Scientist: How does an antibody grip a surface where charged side chains lie among aromatic and aliphatic ones? Burying a charge costs it its water, so something must compensate. Our target is a GntR family regulatory protein from Burkholderia.

The target sequence is: MQGFIETAVGRASESRATRLAQDWRPDFSRIRGHVAFAIADQIEEAIRAGLFRPGDRLPSQQAIADSLGFHPNTVYAAFREVARRGLIKGFAGRGTLVLDYALS

The starting antibody Fv is: VH: EVQLVESGAEVKKPGSSVKVSCKASGYTSRNDETHWVRQAPGQGLEWMGGIAHFLGIAYYAQKFQGRVTITADESTSTAYMELSSLRSEDTAVYYCARVAYLYGYVEAVWGQGTTVTVSS VL: QSALTQPASVSGSLGQSVTISCTGTSSDVRGDDQVSWYQQHPGKAPNLMIYETNRASGVSNRFSGSKSGNTASLTISGLQAEDEADYYCSSEGENGIYVFGGGTKLTVL

A model of the two together, with the target as the first chain:
Amino acid sequence: MQGFIETAVGRASESRATRLAQDWRPDFSRIRGHVAFAIADQIEEAIRAGLFRPGDRLPSQQAIADSLGFHPNTVYAAFREVARRGLIKGFAGRGTLVLDYALS
Amino acid sequence: EVQLVESGAEVKKPGSSVKVSCKASGYTSRNDETHWVRQAPGQGLEWMGGIAHFLGIAYYAQKFQGRVTITADESTSTAYMELSSLRSEDTAVYYCARVAYLYGYVEAVWGQGTTVTVSS
Amino acid sequence: QSALTQPASVSGSLGQSVTISCTGTSSDVRGDDQVSWYQQHPGKAPNLMIYETNRASGVSNRFSGSKSGNTASLTISGLQAEDEADYYCSSEGENGIYVFGGGTKLTVL
Repeated sequence: MQGFIETAVGRASESRATRLAQDWRPDFSRIRGHVAFAIADQIEEAIRAGLFRPGDRLPSQQAIADSLGFHPNTVYAAFREVARRGLIKGFAGRGTLVLDYALS
Repeated sequence: EVQLVESGAEVKKPGSSVKVSCKASGYTSRNDETHWVRQAPGQGLEWMGGIAHFLGIAYYAQKFQGRVTITADESTSTAYMELSSLRSEDTAVYYCARVAYLYGYVEAVWGQGTTVTVSS
Repeated sequence: QSALTQPASVSGSLGQSVTISCTGTSSDVRGDDQVSWYQQHPGKAPNLMIYETNRASGVSNRFSGSKSGNTASLTISGLQAEDEADYYCSSEGENGIYVFGGGTKLTVL
């Protein structure tokens, strides 16, 4: 974490954090068993770790599918599972955004 | 528990607009959404659109794009749906529903419905 | 205009089971879209019964939802008089847009 986050001015730090989140991809080597659930679990991990904050946009389904070499339908199933968990929602023209899930 | 109270019935002329309010009482979360669903006499449910309160994002069914505006005033816990250029086929009961997204499940509460009659 | 097809009516006797189907057209419903079910009694607001395949809070275990391919199903077991109502399915696409089915009137004989 510390190695790629510089002590930049607030505006530059926000831009860098946004780019780092958009560059995130699921780790193919950790995908075992039910593929869609494994991808969904990694997306939830990233959200809970603070890589994607409420209101942030996930990488596109196509970008994830291209990175992993899976059919886009598999990534769509993963996104629907994360949405079923209440963590994300798609908005036409805005992509898939992280919700502000309830803590208590 | 959340309760939703909608504004009273309205009679409107073609070409005018109507704005229906939906006031939430009780505990609400900013992660809630408010949806608007209408039902013409003797007909089924029709989703019009919704608003994600935390994100401030309103989104709409294609059929209503350009005629419907959904907003919210968080200081009064009230959502609004405004439908413009009214026609006789817009005569319906207009429901608001507040949807809470929880981990792994959903809760929903509905308003009592607002009858809007469009007649010449 | 509904892209989700439901039968206009179904009927069953007290104590029996009924299943209401909801089938998407190829353009509007994918096999893995989120599908929900609503119950509406005459003159009342709808009530969420099933979100995906999970019962909403407070809904009797006599109600169950399932999906297979492009069809979602609501099954009501142990029919009771108060189950007589209109039932609607809905789907949510990847862009967050909802669509309702045309509705099914359940008659309890």

Colleague: All the structures and binding effects we discuss are predicted by computation, not measured. HC and LC mark the antibody's heavy and light chains, and residues without either label belong to the target. Numbering is sequential along each chain, not by an antibody scheme. Each candidate is built on and compared with the incumbent, the best design so far.

Scientist: True or false: HC R30H + HC Y59L is predicted to bind less tightly than the starting design.

Colleague: False; predicted binding is roughly equal, so the start remains the incumbent. In CDR-H1, HC H30 replaces a salt bridge to D100 with a hydrogen bond. In CDR-H2, HC L59 keeps the tyrosine's contact with F91 but lets go of K89.

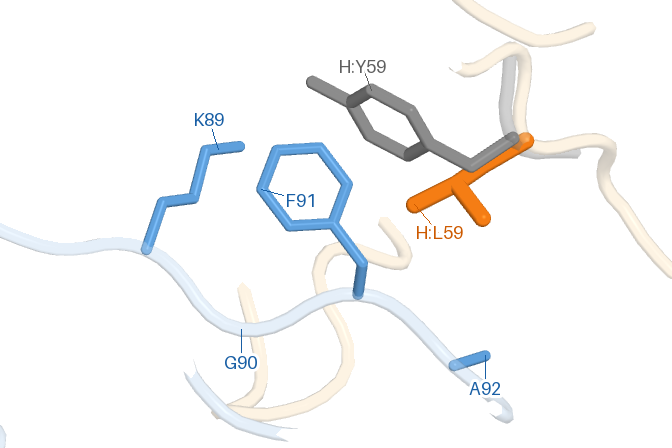
HC Y59L is shown near K89 and F91, with the old side chain gray, the new one orange and target residues blue. Dashes in these pictures mark polar contacts in a single prediction; a bond that most other predictions lack is treated as absent in the text.

Scientist: What happens to affinity with LC E94L?

Colleague: Predicted affinity rises, making this the incumbent. The CDR-L3 glutamate rests against Y76 alone. Leucine nestles against Y76, F79 and R80, while its backbone hydrogen-bonds to Y76 and the G90 backbone. Although LC N95 loses its packing against A92, this aromatic patch seems to prefer a nonpolar partner.

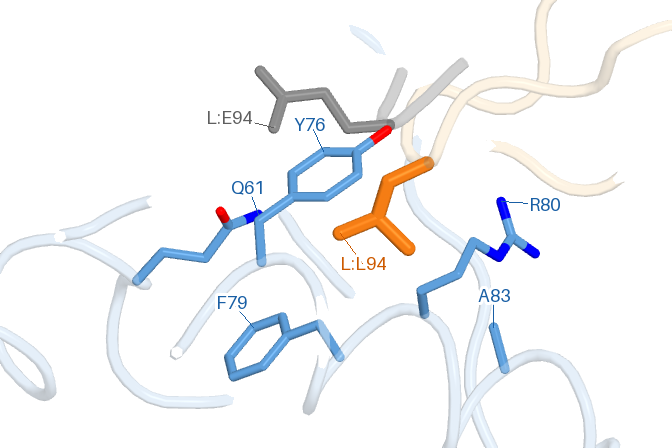
LC E94L is shown with Y76, F79 and R80.

Scientist: Classify HC N31L + LC E52D: affinity-enhancing, affinity-reducing or neutral?

Colleague: Strongly affinity-reducing in the prediction, so the incumbent stays. HC N31 in CDR-H1 hydrogen-bonds to the D100 backbone, and LC E52 in CDR-L2 grazes R84. The mutant cannot be placed reliably on the target, so contacts cannot explain the drop, and neither mutation can be singled out.

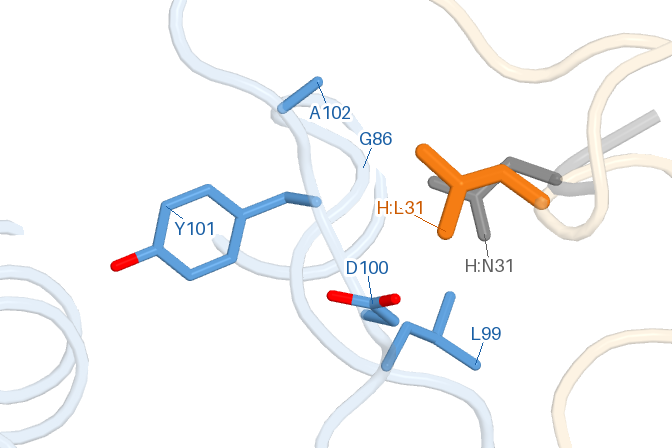
HC N31L is shown with target residues L99, D100 and Y101.

Scientist: Is LC N95H predicted to be the better binder?

Colleague: No, predicted worse, and it is dropped. The CDR-L3 asparagine only brushes G90, F91 and A92, whereas histidine makes a backbone-to-backbone hydrogen bond with A92. K89 gains partners too, but HC I57, HC Y59 and HC Y103 lose packing against F91, K89 and E44, respectively. Those losses may outweigh the gains.

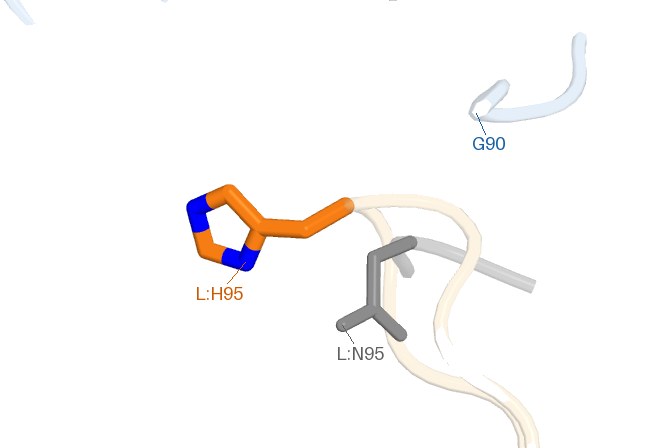
LC N95H is shown beside G90.

Scientist: True or false: LC E92A + LC N95R is expected to bind less tightly than the incumbent.

Colleague: True, modelled binding weakens, so neither CDR-L3 mutation is kept. LC A92 loses the glutamate's salt bridge to K89 and its backbone hydrogen bond to R80. LC R95 bonds backbone to backbone with the target's A92, and heavy-chain contacts shift. Losing the bridge plausibly hurts, but the effects are not separated.

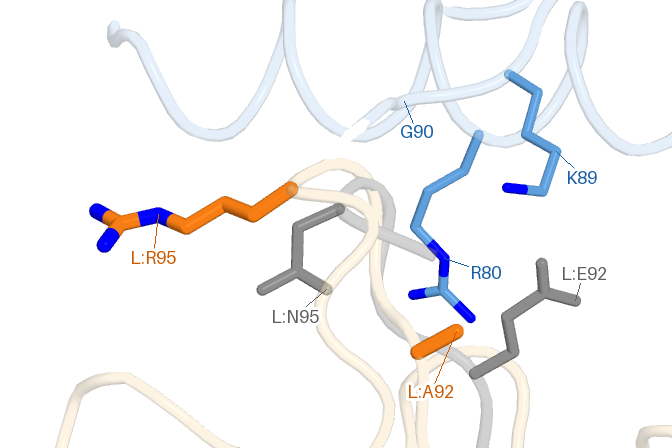
LC E92A + LC N95R is shown with R80, K89 and G90.

Scientist: What does LC D32L do to affinity?

Colleague: Computed affinity rises, and this becomes the incumbent. The CDR-L1 aspartate lies against Y76; leucine instead hydrogen-bonds to R80 through its backbone. The LC R30 backbone also reaches R80, and LC D33 gains a salt bridge to R80 and packing against Y76, while some other light-chain contacts with both disappear. The benefit probably comes from a rearranged loop, since the leucine side chain shows no packing against the target.

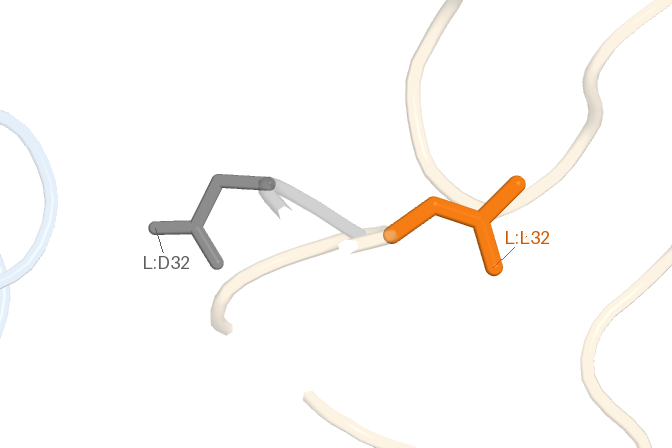
LC D32L is shown with the old binder laid onto the new pose and no target residue close enough to draw.

Scientist: How would you classify HC L102I + LC G31D?

Colleague: Affinity-reducing, by prediction; the incumbent stands. HC L102 in CDR-H3 skims R85 and G86, and LC G31 in CDR-L1 skims R80. Neither replacement holds a steady contact. HC Y103 also leaves L87, and backbone hydrogen bonds to R80 and G90 vanish, suggesting that one or both positions help arrange their neighbours.

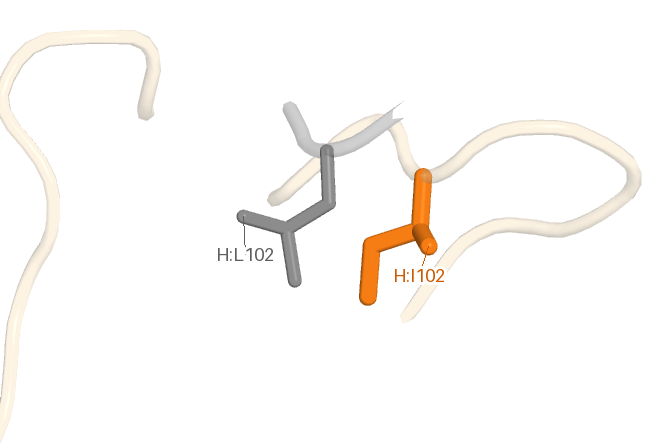
HC L102I is shown with no target residue near enough to draw.

Scientist: Is HC I57V predicted to bind better?

Colleague: No, predicted worse, so isoleucine stays. Both residues sit against F91 and R94 from CDR-H2, so the contacts do not explain the result. Valine, one carbon smaller, may fill the space less well.

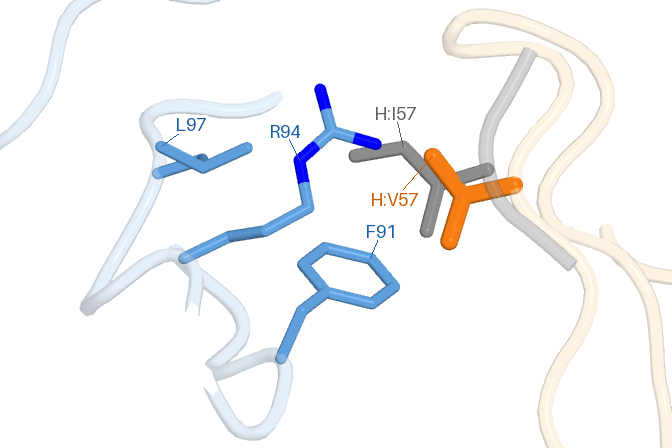
HC I57V is shown with F91, R94 and L97.

Scientist: True or false: LC G31E weakens predicted binding.

Colleague: True, and glycine is retained. Either residue makes only glancing contact with R80, but with glutamate the backbones of LC R30 and LC L32 lose their hydrogen bonds to it, and LC D33 loses its packing against Y76. Glycine may permit a loop shape that matters more than adding an acid near an arginine.

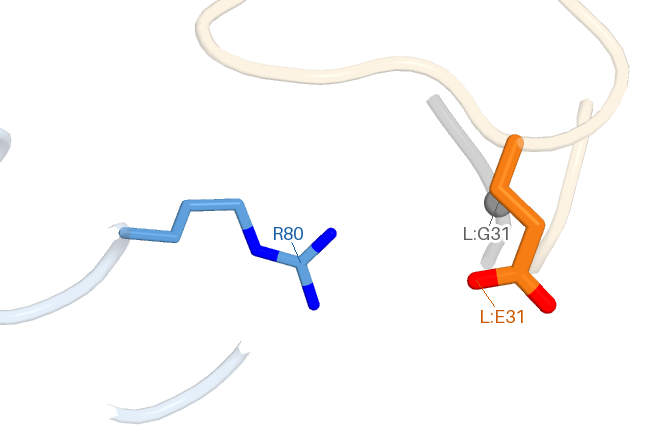
LC G31E is shown near R80, with the old binder laid onto the new pose.

Scientist: What happens to affinity with HC Y59F + LC Y51I?

Colleague: Predicted affinity falls, and the pair is set aside. HC F59 still lies against K89 and F91 but lacks the hydroxyl that hydrogen-bonds to K89. In the framework, LC Y51 leans on R84, while isoleucine finds no lasting contact. Packing against L97, L87 and Y76 also thins elsewhere. Either mutation could be responsible.

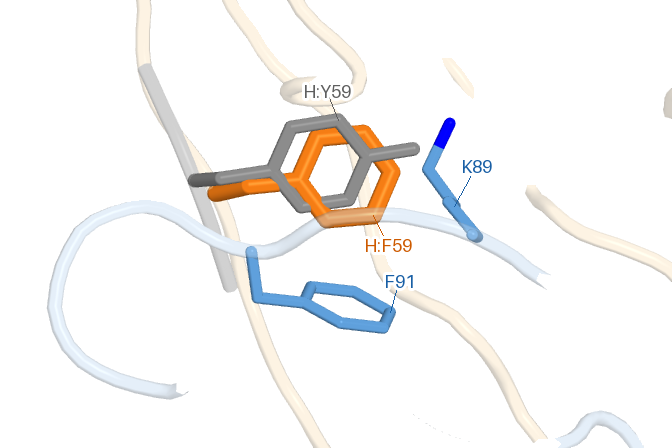
HC Y59F is shown with K89 and F91.

Scientist: Classify HC N31Y + LC Y51W.

Colleague: Affinity-reducing, as computed, so the incumbent holds. HC Y31 touches D100 without the asparagine's hydrogen bond, and LC W51 preserves contact with R84. HC F54 shifts from D100 to G55, and LC D33 stops packing against Y76. Extra bulk at either site might displace neighbours.

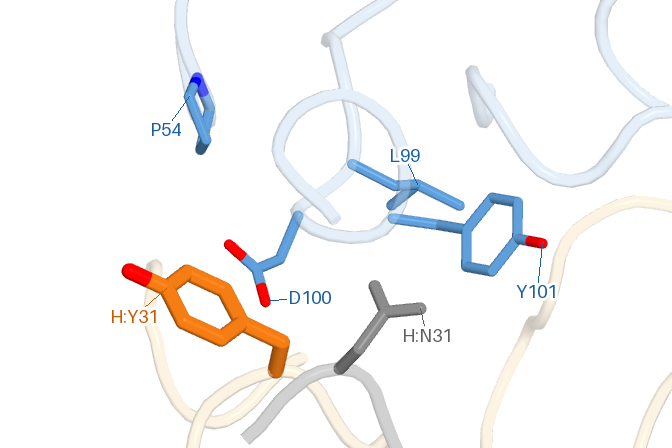
HC N31Y is shown with P54, L99 and D100.

Scientist: Is HC N31T predicted to be the better binder?

Colleague: No, predicted comparable, so asparagine stays. Threonine gives up the hydrogen bond to the D100 backbone but rests against D100 and the target's Y101. That bond therefore looks replaceable.

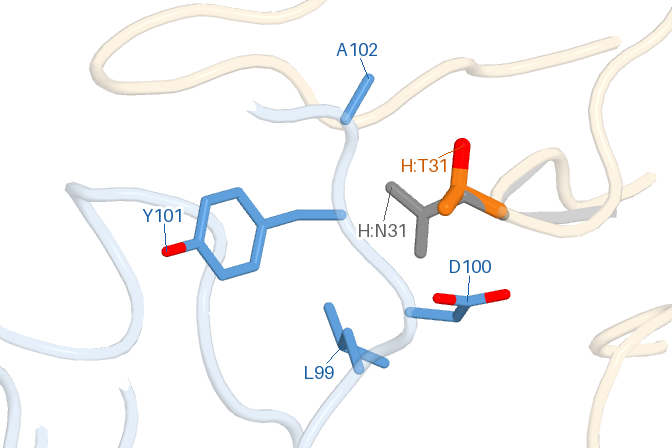
HC N31T is shown with target residues L99, D100 and Y101.

Scientist: True or false: HC E33D + HC A52Y is expected to bind less tightly.

Colleague: False; it is predicted to bind more tightly and becomes the incumbent. In CDR-H1, the shorter HC D33 keeps the K89 salt bridge but not the packing. In CDR-H2, alanine touches only F91, whereas HC Y52 spans F91 and L99 and hydrogen-bonds to the D100 backbone. Elsewhere, HC Y101 bonds to K89 and LC Y51 to the R84 backbone, while HC L55 trades F91 and L97 for G55. The tyrosine's reach is an appealing explanation, but credit belongs to the pair.

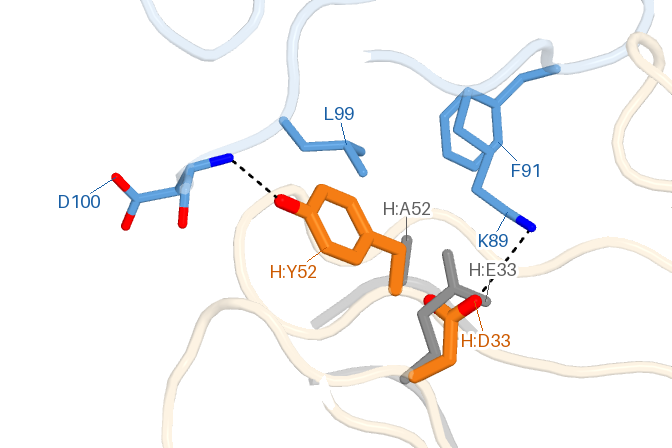
HC E33D + HC A52Y is shown with K89, F91, L99 and D100.

Scientist: How does affinity respond to LC R30G?

Colleague: Predicted affinity holds steady, and the incumbent is unchanged. Glycine loses the CDR-L1 arginine's packing against N73 and Y76 but keeps its backbone hydrogen bond to R80. LC D28 picks up N73 and LC V29 picks up Y76, which may compensate.

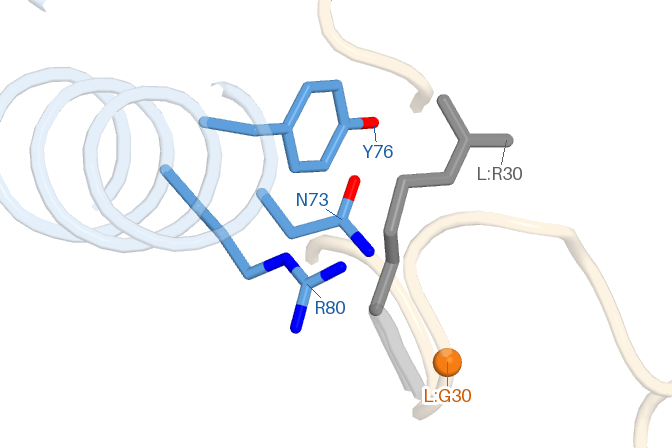
LC R30G is shown with N73, Y76 and R80.

Scientist: Is HC D32S + HC G56R affinity-enhancing, affinity-reducing or neutral?

Colleague: Affinity-enhancing in the prediction, so both are carried forward. Neither position, in CDR-H1 and CDR-H2 respectively, holds a steady target contact before or after. HC R30 loses packing against D100, and HC Y59 its hydrogen bond to K89. The contacts leave this gain unexplained.

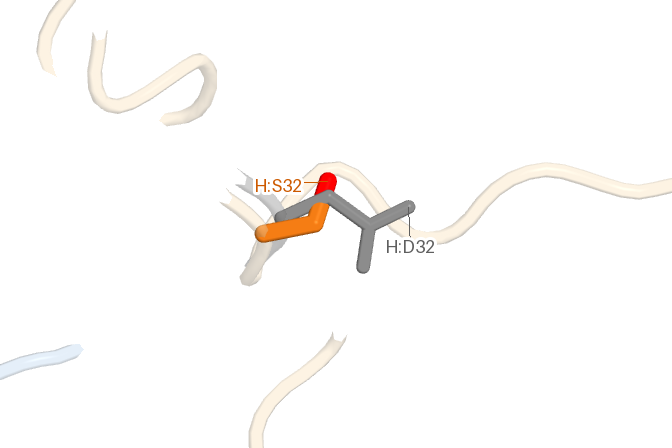
HC D32S is shown with no target residue within drawing range.

Scientist: Which candidate is best overall?

Colleague: That last one, which is predicted to bind far better than the start, with a confidently modelled interface. It carries HC D32S + HC E33D + HC A52Y + HC G56R + LC D32L + LC E94L.

Its sequence is: VH: EVQLVESGAEVKKPGSSVKVSCKASGYTSRNSDTHWVRQAPGQGLEWMGGIYHFLRIAYYAQKFQGRVTITADESTSTAYMELSSLRSEDTAVYYCARVAYLYGYVEAVWGQGTTVTVSS VL: QSALTQPASVSGSLGQSVTISCTGTSSDVRGLDQVSWYQQHPGKAPNLMIYETNRASGVSNRFSGSKSGNTASLTISGLQAEDEADYYCSSEGLNGIYVFGGGTKLTVL

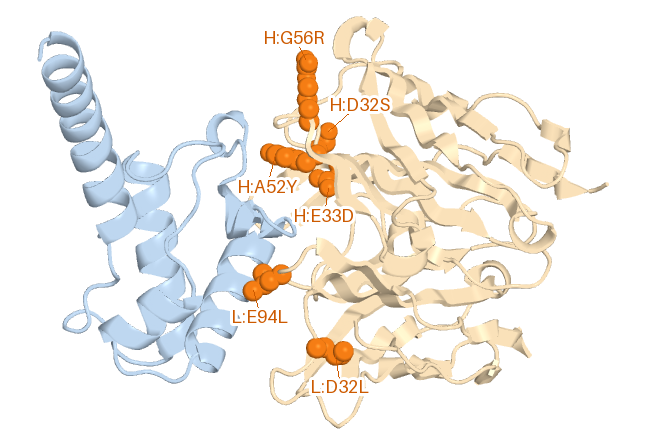
The whole final complex is shown with the target pale blue, the binder pale orange and side chains that differ from the start as orange spheres.

Scientist: So what does this target want from a binder?

Colleague: The predictions favor nonpolar packing flanked by well-placed acids. Leucine at LC 94 covers Y76, F79 and R80. Tyrosines at HC 52 and HC 59 and isoleucine at HC 57 surround F91. Acids at HC 33 and LC 92 pair with K89, and one at LC 33 pairs with R80. HC F54 covers P54 and D100, HC Y103 meets E44, R85 and L87, and a small polar residue suits HC 31.

They also favor a CDR-L1 that offers its backbone to R80, with glycine at LC 31 and leucine at LC 32. They argue against an acid at LC 31, valine at HC 57 and histidine at LC 95. Large hydrophobic residues at HC 31, removal of the LC 92 acid and replacement of LC Y51 look unfavorable too, though that evidence comes only from paired mutations.